# How an antibody Fv meets an SCP2 domain

The starting design is an antibody Fv that lays its long CDR-H3 loop against a largely hydrophobic surface of an SCP2 domain-containing protein from Actinomycetota. All structures and binding effects here are computed rather than measured, and may be mistaken.

Target: MNKEIFNYLETVTQSLNINNKDNLNKIYLQIISDEDITTINLGNSNIGFENEVDYLIIKMDESTFFNLKDNKKHPEDLMFDEKIKIKGNLDLLK

Starting design: VH: EVQLVESGGGLVQPGRSLRLSCTASGFTFSDAWMSWVRQAPGKGLEWVAEIKNEESNYHTEYAESVKGRFTISRDDSKSIVYLQMNSLRTEDTALYYCTRVFPIVLPNLLRISFFIYVWGKGTTVTVSS VL: DIQMTQSPSSVSASVGDRVTITCRASQSVSNYLNWYQQKPGKAPKLLIYAASYLKSGVPSRFSGSGSGTDFTLTISSLQPEDFASYFCQQTLVYPRTFGGGTKVEME

This is the structural model for those sequences.
Amino acid sequence: MNKEIFNYLETVTQSLNINNKDNLNKIYLQIISDEDITTINLGNSNIGFENEVDYLIIKMDESTFFNLKDNKKHPEDLMFDEKIKIKGNLDLLK
Amino acid sequence: EVQLVESGGGLVQPGRSLRLSCTASGFTFSDAWMSWVRQAPGKGLEWVAEIKNEESNYHTEYAESVKGRFTISRDDSKSIVYLQMNSLRTEDTALYYCTRVFPIVLPNLLRISFFIYVWGKGTTVTVSS
Amino acid sequence: DIQMTQSPSSVSASVGDRVTITCRASQSVSNYLNWYQQKPGKAPKLLIYAASYLKSGVPSRFSGSGSGTDFTLTISSLQPEDFASYFCQQTLVYPRTFGGGTKVEME
Repeated sequence: MNKEIFNYLETVTQSLNINNKDNLNKIYLQIISDEDITTINLGNSNIGFENEVDYLIIKMDESTFFNLKDNKKHPEDLMFDEKIKIKGNLDLLK
Repeated sequence: EVQLVESGGGLVQPGRSLRLSCTASGFTFSDAWMSWVRQAPGKGLEWVAEIKNEESNYHTEYAESVKGRFTISRDDSKSIVYLQMNSLRTEDTALYYCTRVFPIVLPNLLRISFFIYVWGKGTTVTVSS
Repeated sequence: DIQMTQSPSSVSASVGDRVTITCRASQSVSNYLNWYQQKPGKAPKLLIYAASYLKSGVPSRFSGSGSGTDFTLTISSLQPEDFASYFCQQTLVYPRTFGGGTKVEME
């Protein structure tokens, strides 16, 4: 797993307001690099998926993550091309 | 190529029923949230109904003006969304658009927005005596 | 239901003008606000989502701003193809209400 991904996620989660903290523990980023899959909890940065009834997973490969983070691709193009997949309860991100 | 093709519009008398169909192609229909938006002649846009995907238990929502009279449904095996319109009124006269509602992840990964990604060409419903 | 009030209902403008359209929500919708353009006889198309994000392929003369209850669509230098109707839509709650629209027409 590229350390730059973890560093960016720490920056983003540190900027969150307190109202979203409980939901963040139910939201996961899943990064795929070749055959390796890493699932990161956005609330506590732990690796792995805790099997929950109410969750959200945002799934993409490493190149897509950097294309989104660095504004190299429009978000709607990445979603339309199925480079970003979302599974679970979207209301957790409100 | 993404396409939404509506059909089933026509001229009907008040109190009658119509069923609109919308055939989808070019995307994974079973993952999509679908909606109907209408536009009366010379008027603005009015959101009518939405149906979520199987993962969201096919949850439906309706505008108050059509609740109890209209039913949105879908057949994922045929990639079709329907709008069953009962007890039609003259104020239901409009061009009815089939639409795909699309969630989008913003660059900071912590916000999702929703927008209508794809619009069909529409099918006209005229309710008149 | 959240009411979306657009103003003005119409504006007469010339090519090259700066055009500003406002949308006001009856209660906060955070940044869950989209802008659509509709030309006569055509389906609407998305211009801006999440208040300020420009959809791919939309000219950079279009911009959106605001959050909460007050939102603005700006066309920095009006072009001939920009004469159209514009609609805002909130997507925070159901029903996903549209504003009444603003017609931008040639002076």

The prefixes H: and L: mark the binder's heavy and light chains, and target residues have no prefix. Numbering is sequential along each chain.

Within CDR-H3, H:Pro107 and H:Leu109 rest against Leu68, H:Leu110 reaches Val12 and Leu16, and H:Phe102 and H:Ile104 cover Met79. Around Leu90 gather H:Trp33, H:Pro103, H:Ile112 and H:Phe114. The light chain meets a more polar patch, where L:Tyr49, L:Lys55 and L:Ser56 surround Glu76. Each variant is built from and compared with the working design, meaning the best so far.

## 1. H:V105M and L:S56K

H:Val105 touches Ile86, while L:Ser56 lies against His74 and hydrogen-bonds through its backbone to Glu76. Lengthening both side chains leaves predicted binding about the same, so the start remains the working design.

H:Met105 reaches Ile58, Leu68 and Ile84, and L:Lys56 adds a salt bridge to Asp77. The cost of ordering these flexible side chains may offset their new contacts.

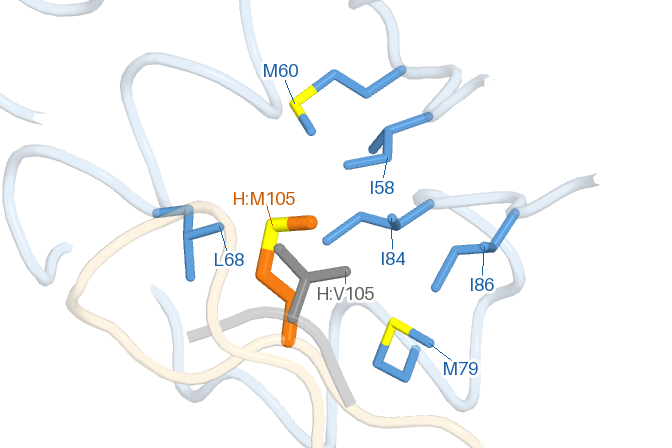
H:V105M among Ile58, Leu68, Ile84 and Ile86, with the old side chain gray, the new one orange and target residues blue. Dashes in these pictures mark polar contacts in a single prediction; only those that persist from model to model count as bonds in the text.

## 2. L:S56Y

An aromatic ring replaces the small serine beside His74 and Glu76. The predicted effect is neutral, and serine stays.

L:Tyr56 keeps the same partners. Contacts appear elsewhere, including a salt bridge from H:Asp31 to Lys85, but bring no net benefit.

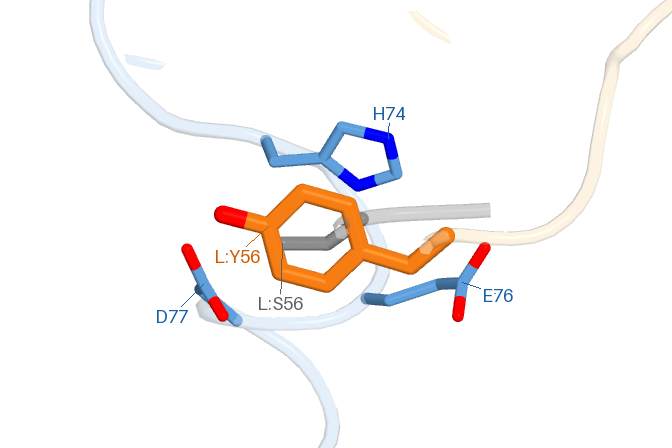
L:S56Y beside His74, Glu76 and Asp77.

## 3. H:V105W and H:P107T

The valine on Ile86 becomes tryptophan. Threonine replaces H:Pro107, which sits against Leu68 and Pro75 and makes a backbone hydrogen bond to Tyr8. The pair is predicted to weaken binding and is dropped.

The complex cannot be modelled reliably, so the new contacts are unknown. Crowding by tryptophan or loss of proline's rigidity could be responsible.

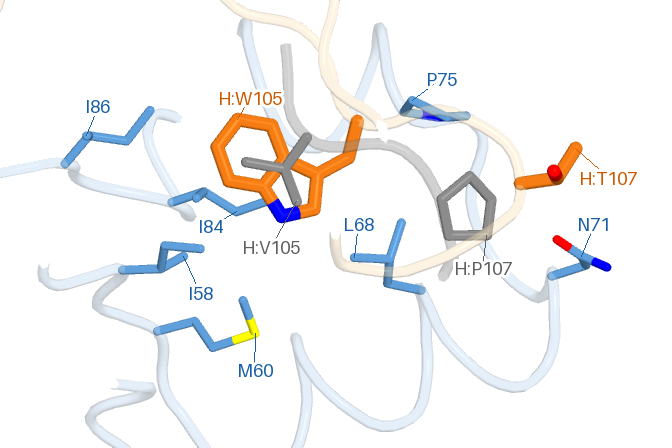
H:V105W and H:P107T with Ile58, Leu68, Pro75 and Ile86.

## 4. L:S56G

This mutation removes the side chain of the serine that contacts His74 and Glu76. Predicted binding is essentially unchanged, and the working design stands.

Glycine loses His74 but retains the backbone hydrogen bond to Glu76, suggesting that the histidine contact contributes little.

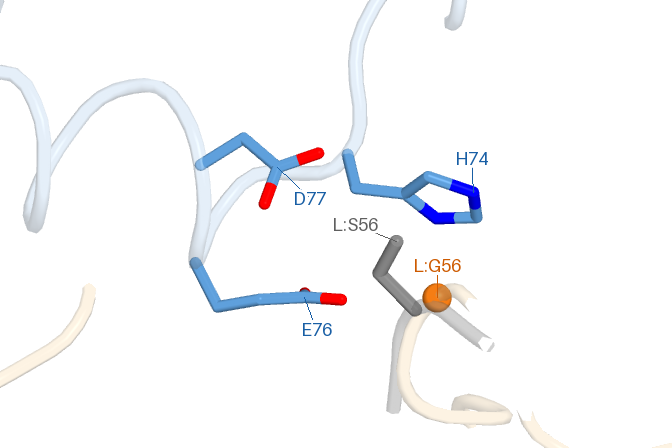
L:S56G near His74, Glu76 and Asp77.

## 5. H:V105L and H:Y117A

The valine on Ile86 grows by a carbon, while H:Tyr117, which leans on Phe80, loses its ring. Together they have a neutral predicted effect, and neither is kept.

Like methionine, H:Leu105 reaches Ile58, Leu68 and Ile84, and H:Ala117 still touches Phe80. Both changes may be tolerated, or a gain at one may mask a loss at the other.

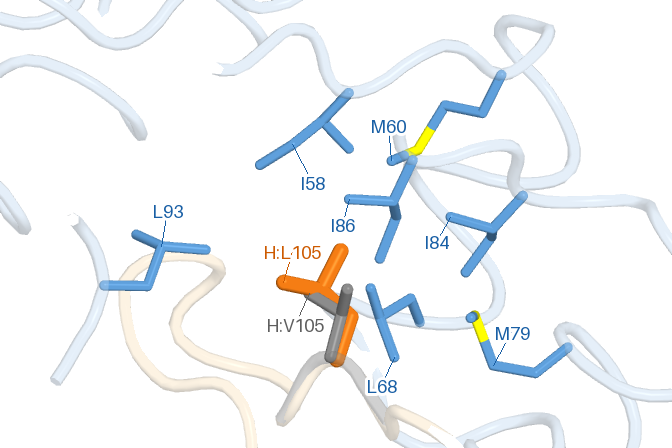
H:V105L among Ile58, Leu68, Ile84 and Ile86.

## 6. H:L106I

H:Leu106, which only grazes Leu68, is exchanged for its isomer. There is no appreciable change in predicted binding, so leucine remains.

H:Ile106 has no lasting contact with the target, although H:Phe114 picks up Lys94. The position is probably too peripheral for this change of shape to matter.

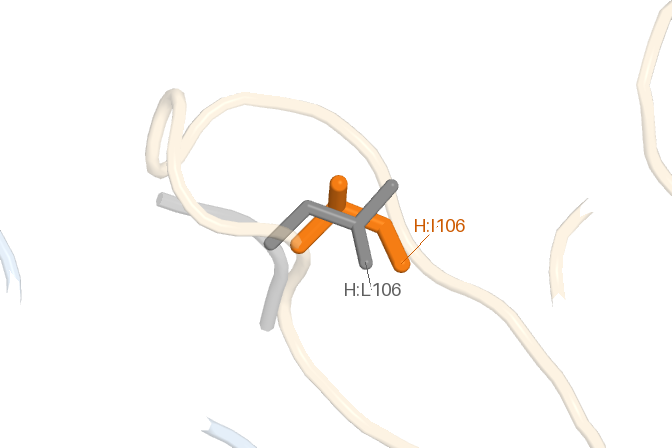
H:L106I, with no target residue close enough to be drawn.

## 7. H:I104M and H:L110I

H:Ile104 lies across Pro75, Glu76 and Met79, and H:Leu110 meets Val12 and Leu16. Both replacements are hydrophobic. Their predicted effect is negative, and they are discarded.

No dependable bound structure emerges. One or both sites may need a particular side-chain shape as well as hydrophobicity, but the pair does not reveal which.

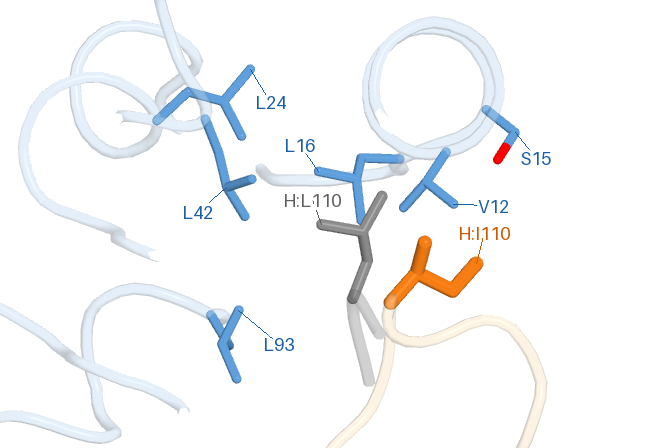
H:L110I with Val12, Leu16, Leu24 and Leu93.

## 8. H:S56Y

This serine, in CDR-H2 of the heavy chain, makes no persistent contact with the target. Tyrosine here is predicted to strengthen binding, and the variant becomes the working design.

H:Tyr56 settles against Gly88 and Leu90 and hydrogen-bonds to the Gly88 backbone. H:Val105 also gains Ile58 and Met79. Glycine leaves its main chain accessible, which probably suits a long side chain offering both a flat ring and a hydroxyl.

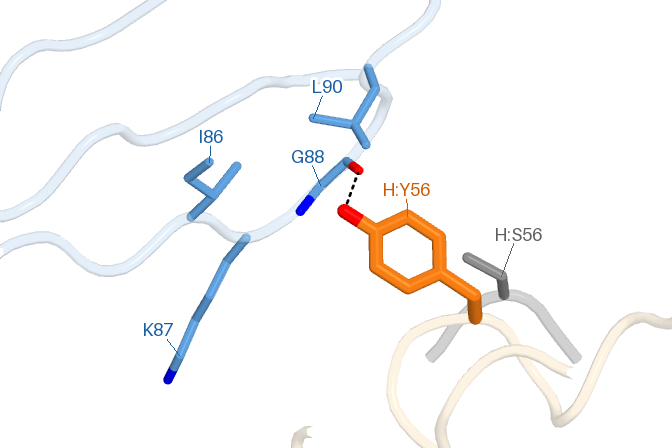
H:S56Y beside Lys87, Gly88 and Leu90.

## 9. L:Y49F

The framework residue L:Tyr49 rests on Glu76 and hydrogen-bonds to it. Removing its hydroxyl is predicted to weaken binding, so tyrosine is retained.

L:Phe49 contacts His74 instead, and CDR-H3 loses contacts with Ile58, Leu68 and Glu76. A new salt bridge from L:Lys55 to Glu76 does not make up the difference. The hydroxyl likely helps seat the binder on this glutamate.

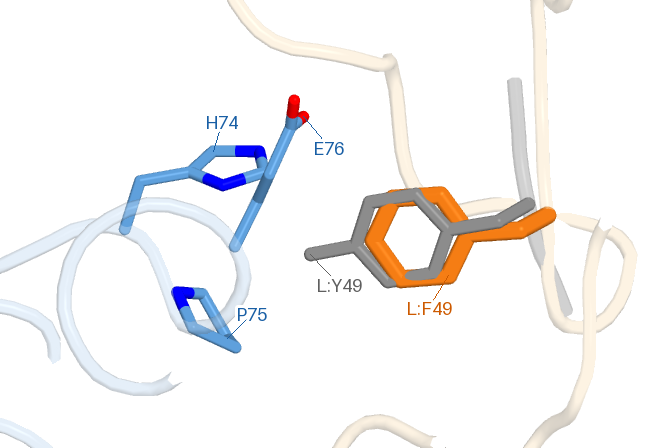
L:Y49F near His74, Pro75 and Glu76.

## 10. L:S56T

Threonine adds a methyl group to the serine that touches His74 and bonds through its backbone to Glu76. The predicted effect is negative, and the mutation is set aside.

L:Thr56 keeps those contacts and adds a hydrogen bond to Glu76, while H:Phe115 loses touch with that residue. Since larger side chains appear tolerated in the starting design, branching next to the backbone is a likelier problem than size.

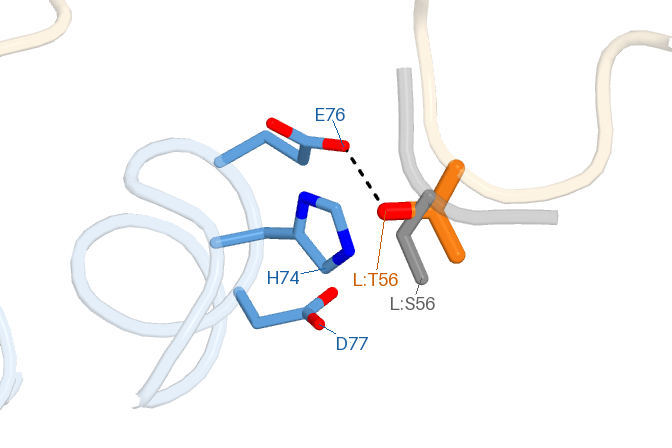
L:S56T with His74, Glu76 and Asp77.

## 11. H:D31N and H:N108D

H:Asp31 has no stable target partner, and H:Asn108 only brushes Tyr8 and Val12. The mutations remove a negative charge from CDR-H1 and add one to CDR-H3. They are predicted to strengthen binding, and both join the working design.

H:Asn31 lightly touches Glu82, and H:Asp108 stays at the edge of Tyr8 and Val12. These faint contacts do not explain the gain. Less repulsion near Glu82 is plausible, but neither mutation can be credited alone.

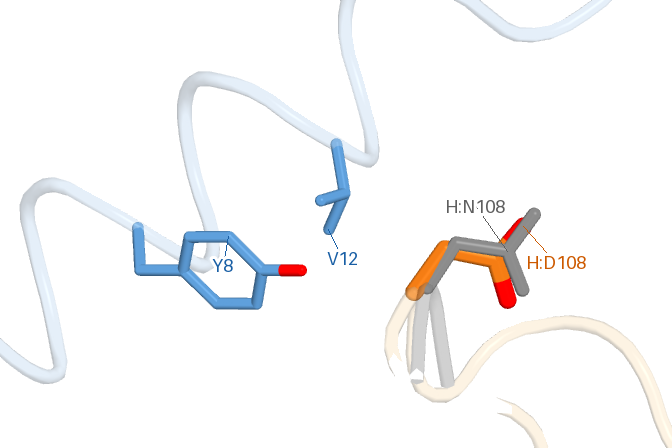
H:N108D beside Tyr8 and Val12.

## 12. H:K52R

H:Lys52 does not steadily engage the target, and arginine preserves its charge. The predicted effect is neutral, so lysine stays.

H:Arg52 finds no partner either, which may explain the indifference, although H:Tyr56 loses its contact with Leu90.

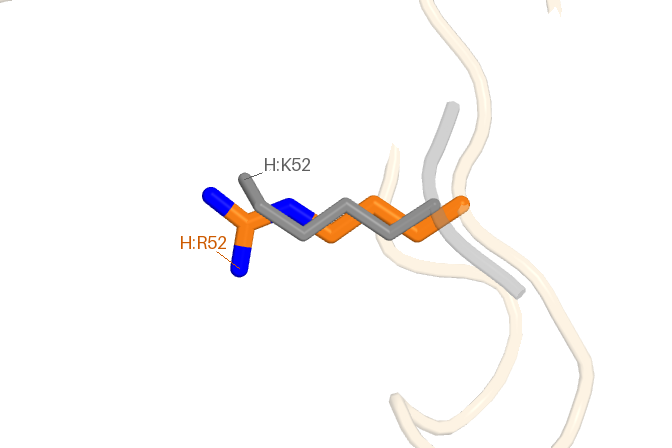
H:K52R, with no target residue near enough to show.

## 13. H:P103V

In the current working design, H:Pro103 merely skims Met79 and Ile86. With valine, the predicted effect is strongly positive, and the mutation is carried forward.

H:Val103 presses against Leu90, and the surrounding contacts shift. H:Ile112 trades Ile86 for Leu90, H:Phe102 takes over Glu76 from H:Ile104, and H:Phe114 gains Lys94. Releasing proline's backbone constraint may let the loop fit more closely around Leu90.

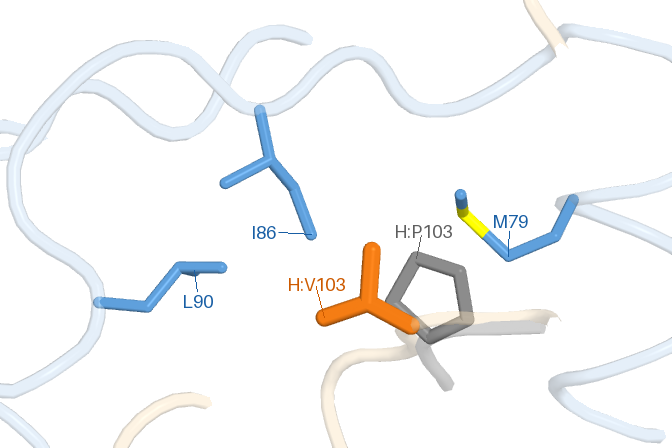
H:P103V among Met79, Ile86 and Leu90.

## 14. L:Y49I and L:L92I

Isoleucine replaces both L:Tyr49, the hydrogen-bond partner of Glu76, and L:Leu92, whose backbone bonds to Lys94. This variant is predicted to weaken binding greatly and is dropped.

L:Ile92 preserves its backbone bond, but L:Ile49 scarcely reaches Glu76. Nearby, L:Tyr53 gains Pro75. Given the result for L:Y49F, losing the tyrosine is the likelier cause, though L:L92I may contribute.

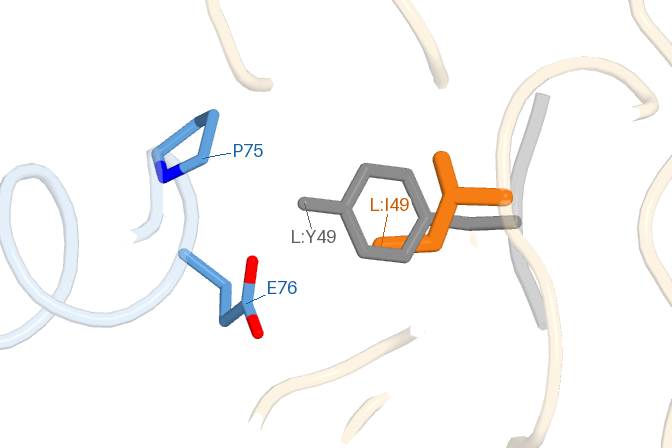
L:Y49I near Pro75 and Glu76.

## 15. H:P107D

Aspartate replaces the proline that lies on Leu68 and Pro75 and bonds through its backbone to Tyr8. The predicted effect is strongly negative, so proline stays.

H:Asp107 makes only glancing contact with these residues, and the hydrogen bond disappears. Contacts around Glu76 rearrange, and H:Tyr56 loses Leu90. A carboxylate is costly to strip of water and probably suits this nonpolar site poorly. Proline may also shape the loop, consistent with the variant containing H:P107T.

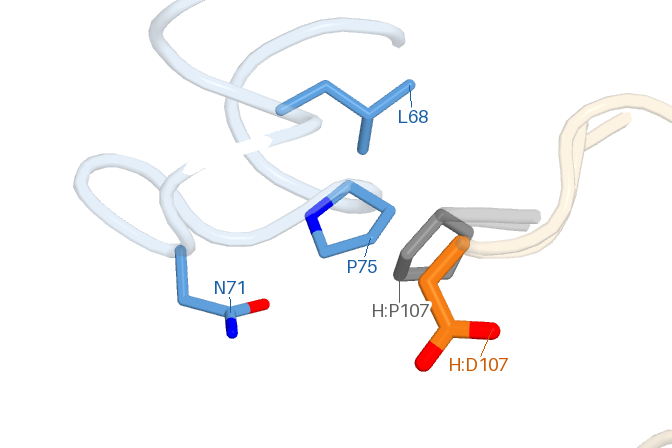
H:P107D beside Leu68, Asn71 and Pro75.

## 16. H:D108G and L:S56P

H:Asp108 grazes Tyr8 and Val12. L:Ser56 contacts His74, keeps its backbone bond to Glu76 and by now also hydrogen-bonds to Asp77. Changing both is predicted to weaken binding sharply, and neither mutation is kept.

The binder's placement is too uncertain to assign contacts. Proline has no backbone NH and could disrupt the bond to Glu76, while glycine could loosen CDR-H3.

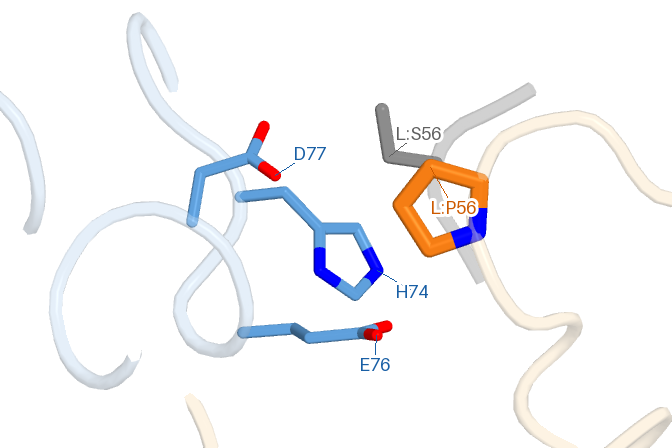
L:S56P with His74, Glu76 and Asp77.

## 17. H:Y56V

Valine replaces the tyrosine that covers Gly88 and Leu90 and hydrogen-bonds to the Gly88 backbone. A large negative effect is predicted, and tyrosine remains.

H:Val56 hardly reaches Gly88, and L:Tyr32 loses Lys94. With both serine and valine faring worse than tyrosine, this site seems to reward reach, although the roles of ring and hydroxyl are not separated.

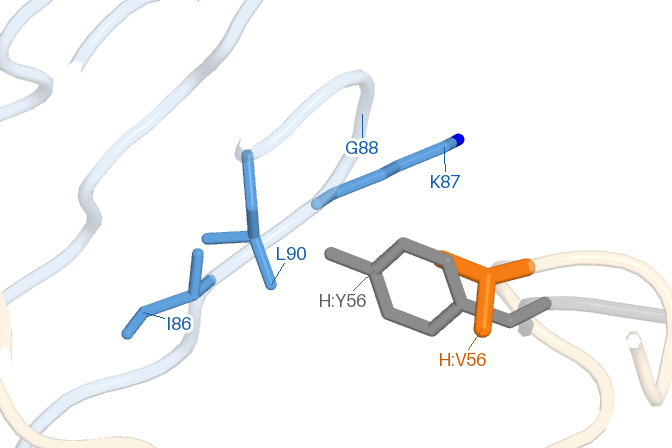
H:Y56V beside Lys87, Gly88 and Leu90.

## The final design

The best design is variant 13, which carries H:D31N, H:S56Y, H:P103V and H:N108D and is predicted to bind far better than the start. In its confidently modelled interface, H:Thr28 and H:Asn31 also hydrogen-bond to Glu82.

Final design: VH: EVQLVESGGGLVQPGRSLRLSCTASGFTFSNAWMSWVRQAPGKGLEWVAEIKNEEYNYHTEYAESVKGRFTISRDDSKSIVYLQMNSLRTEDTALYYCTRVFVIVLPDLLRISFFIYVWGKGTTVTVSS VL: DIQMTQSPSSVSASVGDRVTITCRASQSVSNYLNWYQQKPGKAPKLLIYAASYLKSGVPSRFSGSGSGTDFTLTISSLQPEDFASYFCQQTLVYPRTFGGGTKVEME

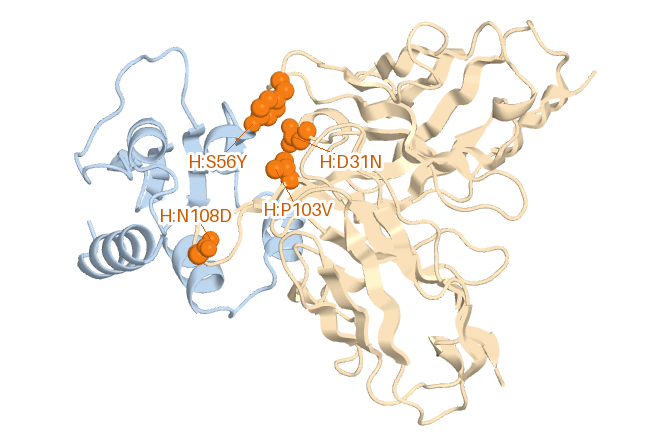
The whole final complex, with the target pale blue, the binder pale orange and side chains that differ from the start as orange spheres.

## What this target wants from a binder

The predictions favor a hydrophobic CDR-H3 of specific shape, with valine at H:103 against Leu90 and proline at H:107 against Leu68 and Pro75. They also favor keeping H:Ile104 and H:Leu110, though these are tested only together. H:105 appears to accept medium-sized hydrophobic side chains, with no clear reward for extra contacts.

Around this core, the predictions favor tyrosines that combine packing with a hydrogen bond: H:Tyr56 at Gly88 and L:Tyr49 at Glu76. Serine suffices at L:56, where the backbone bond to Glu76 seems more important than side-chain size. H:Asn31 and H:Asp108 are favored as a pair.

The changes to avoid, on the same computed evidence, are a negative charge at H:107, a short side chain at H:56, loss of the hydroxyl at L:49 and threonine at L:56. Tryptophan at H:105, threonine at H:107, glycine at H:108 and proline at L:56 are also suspect, although each appears only alongside another mutation.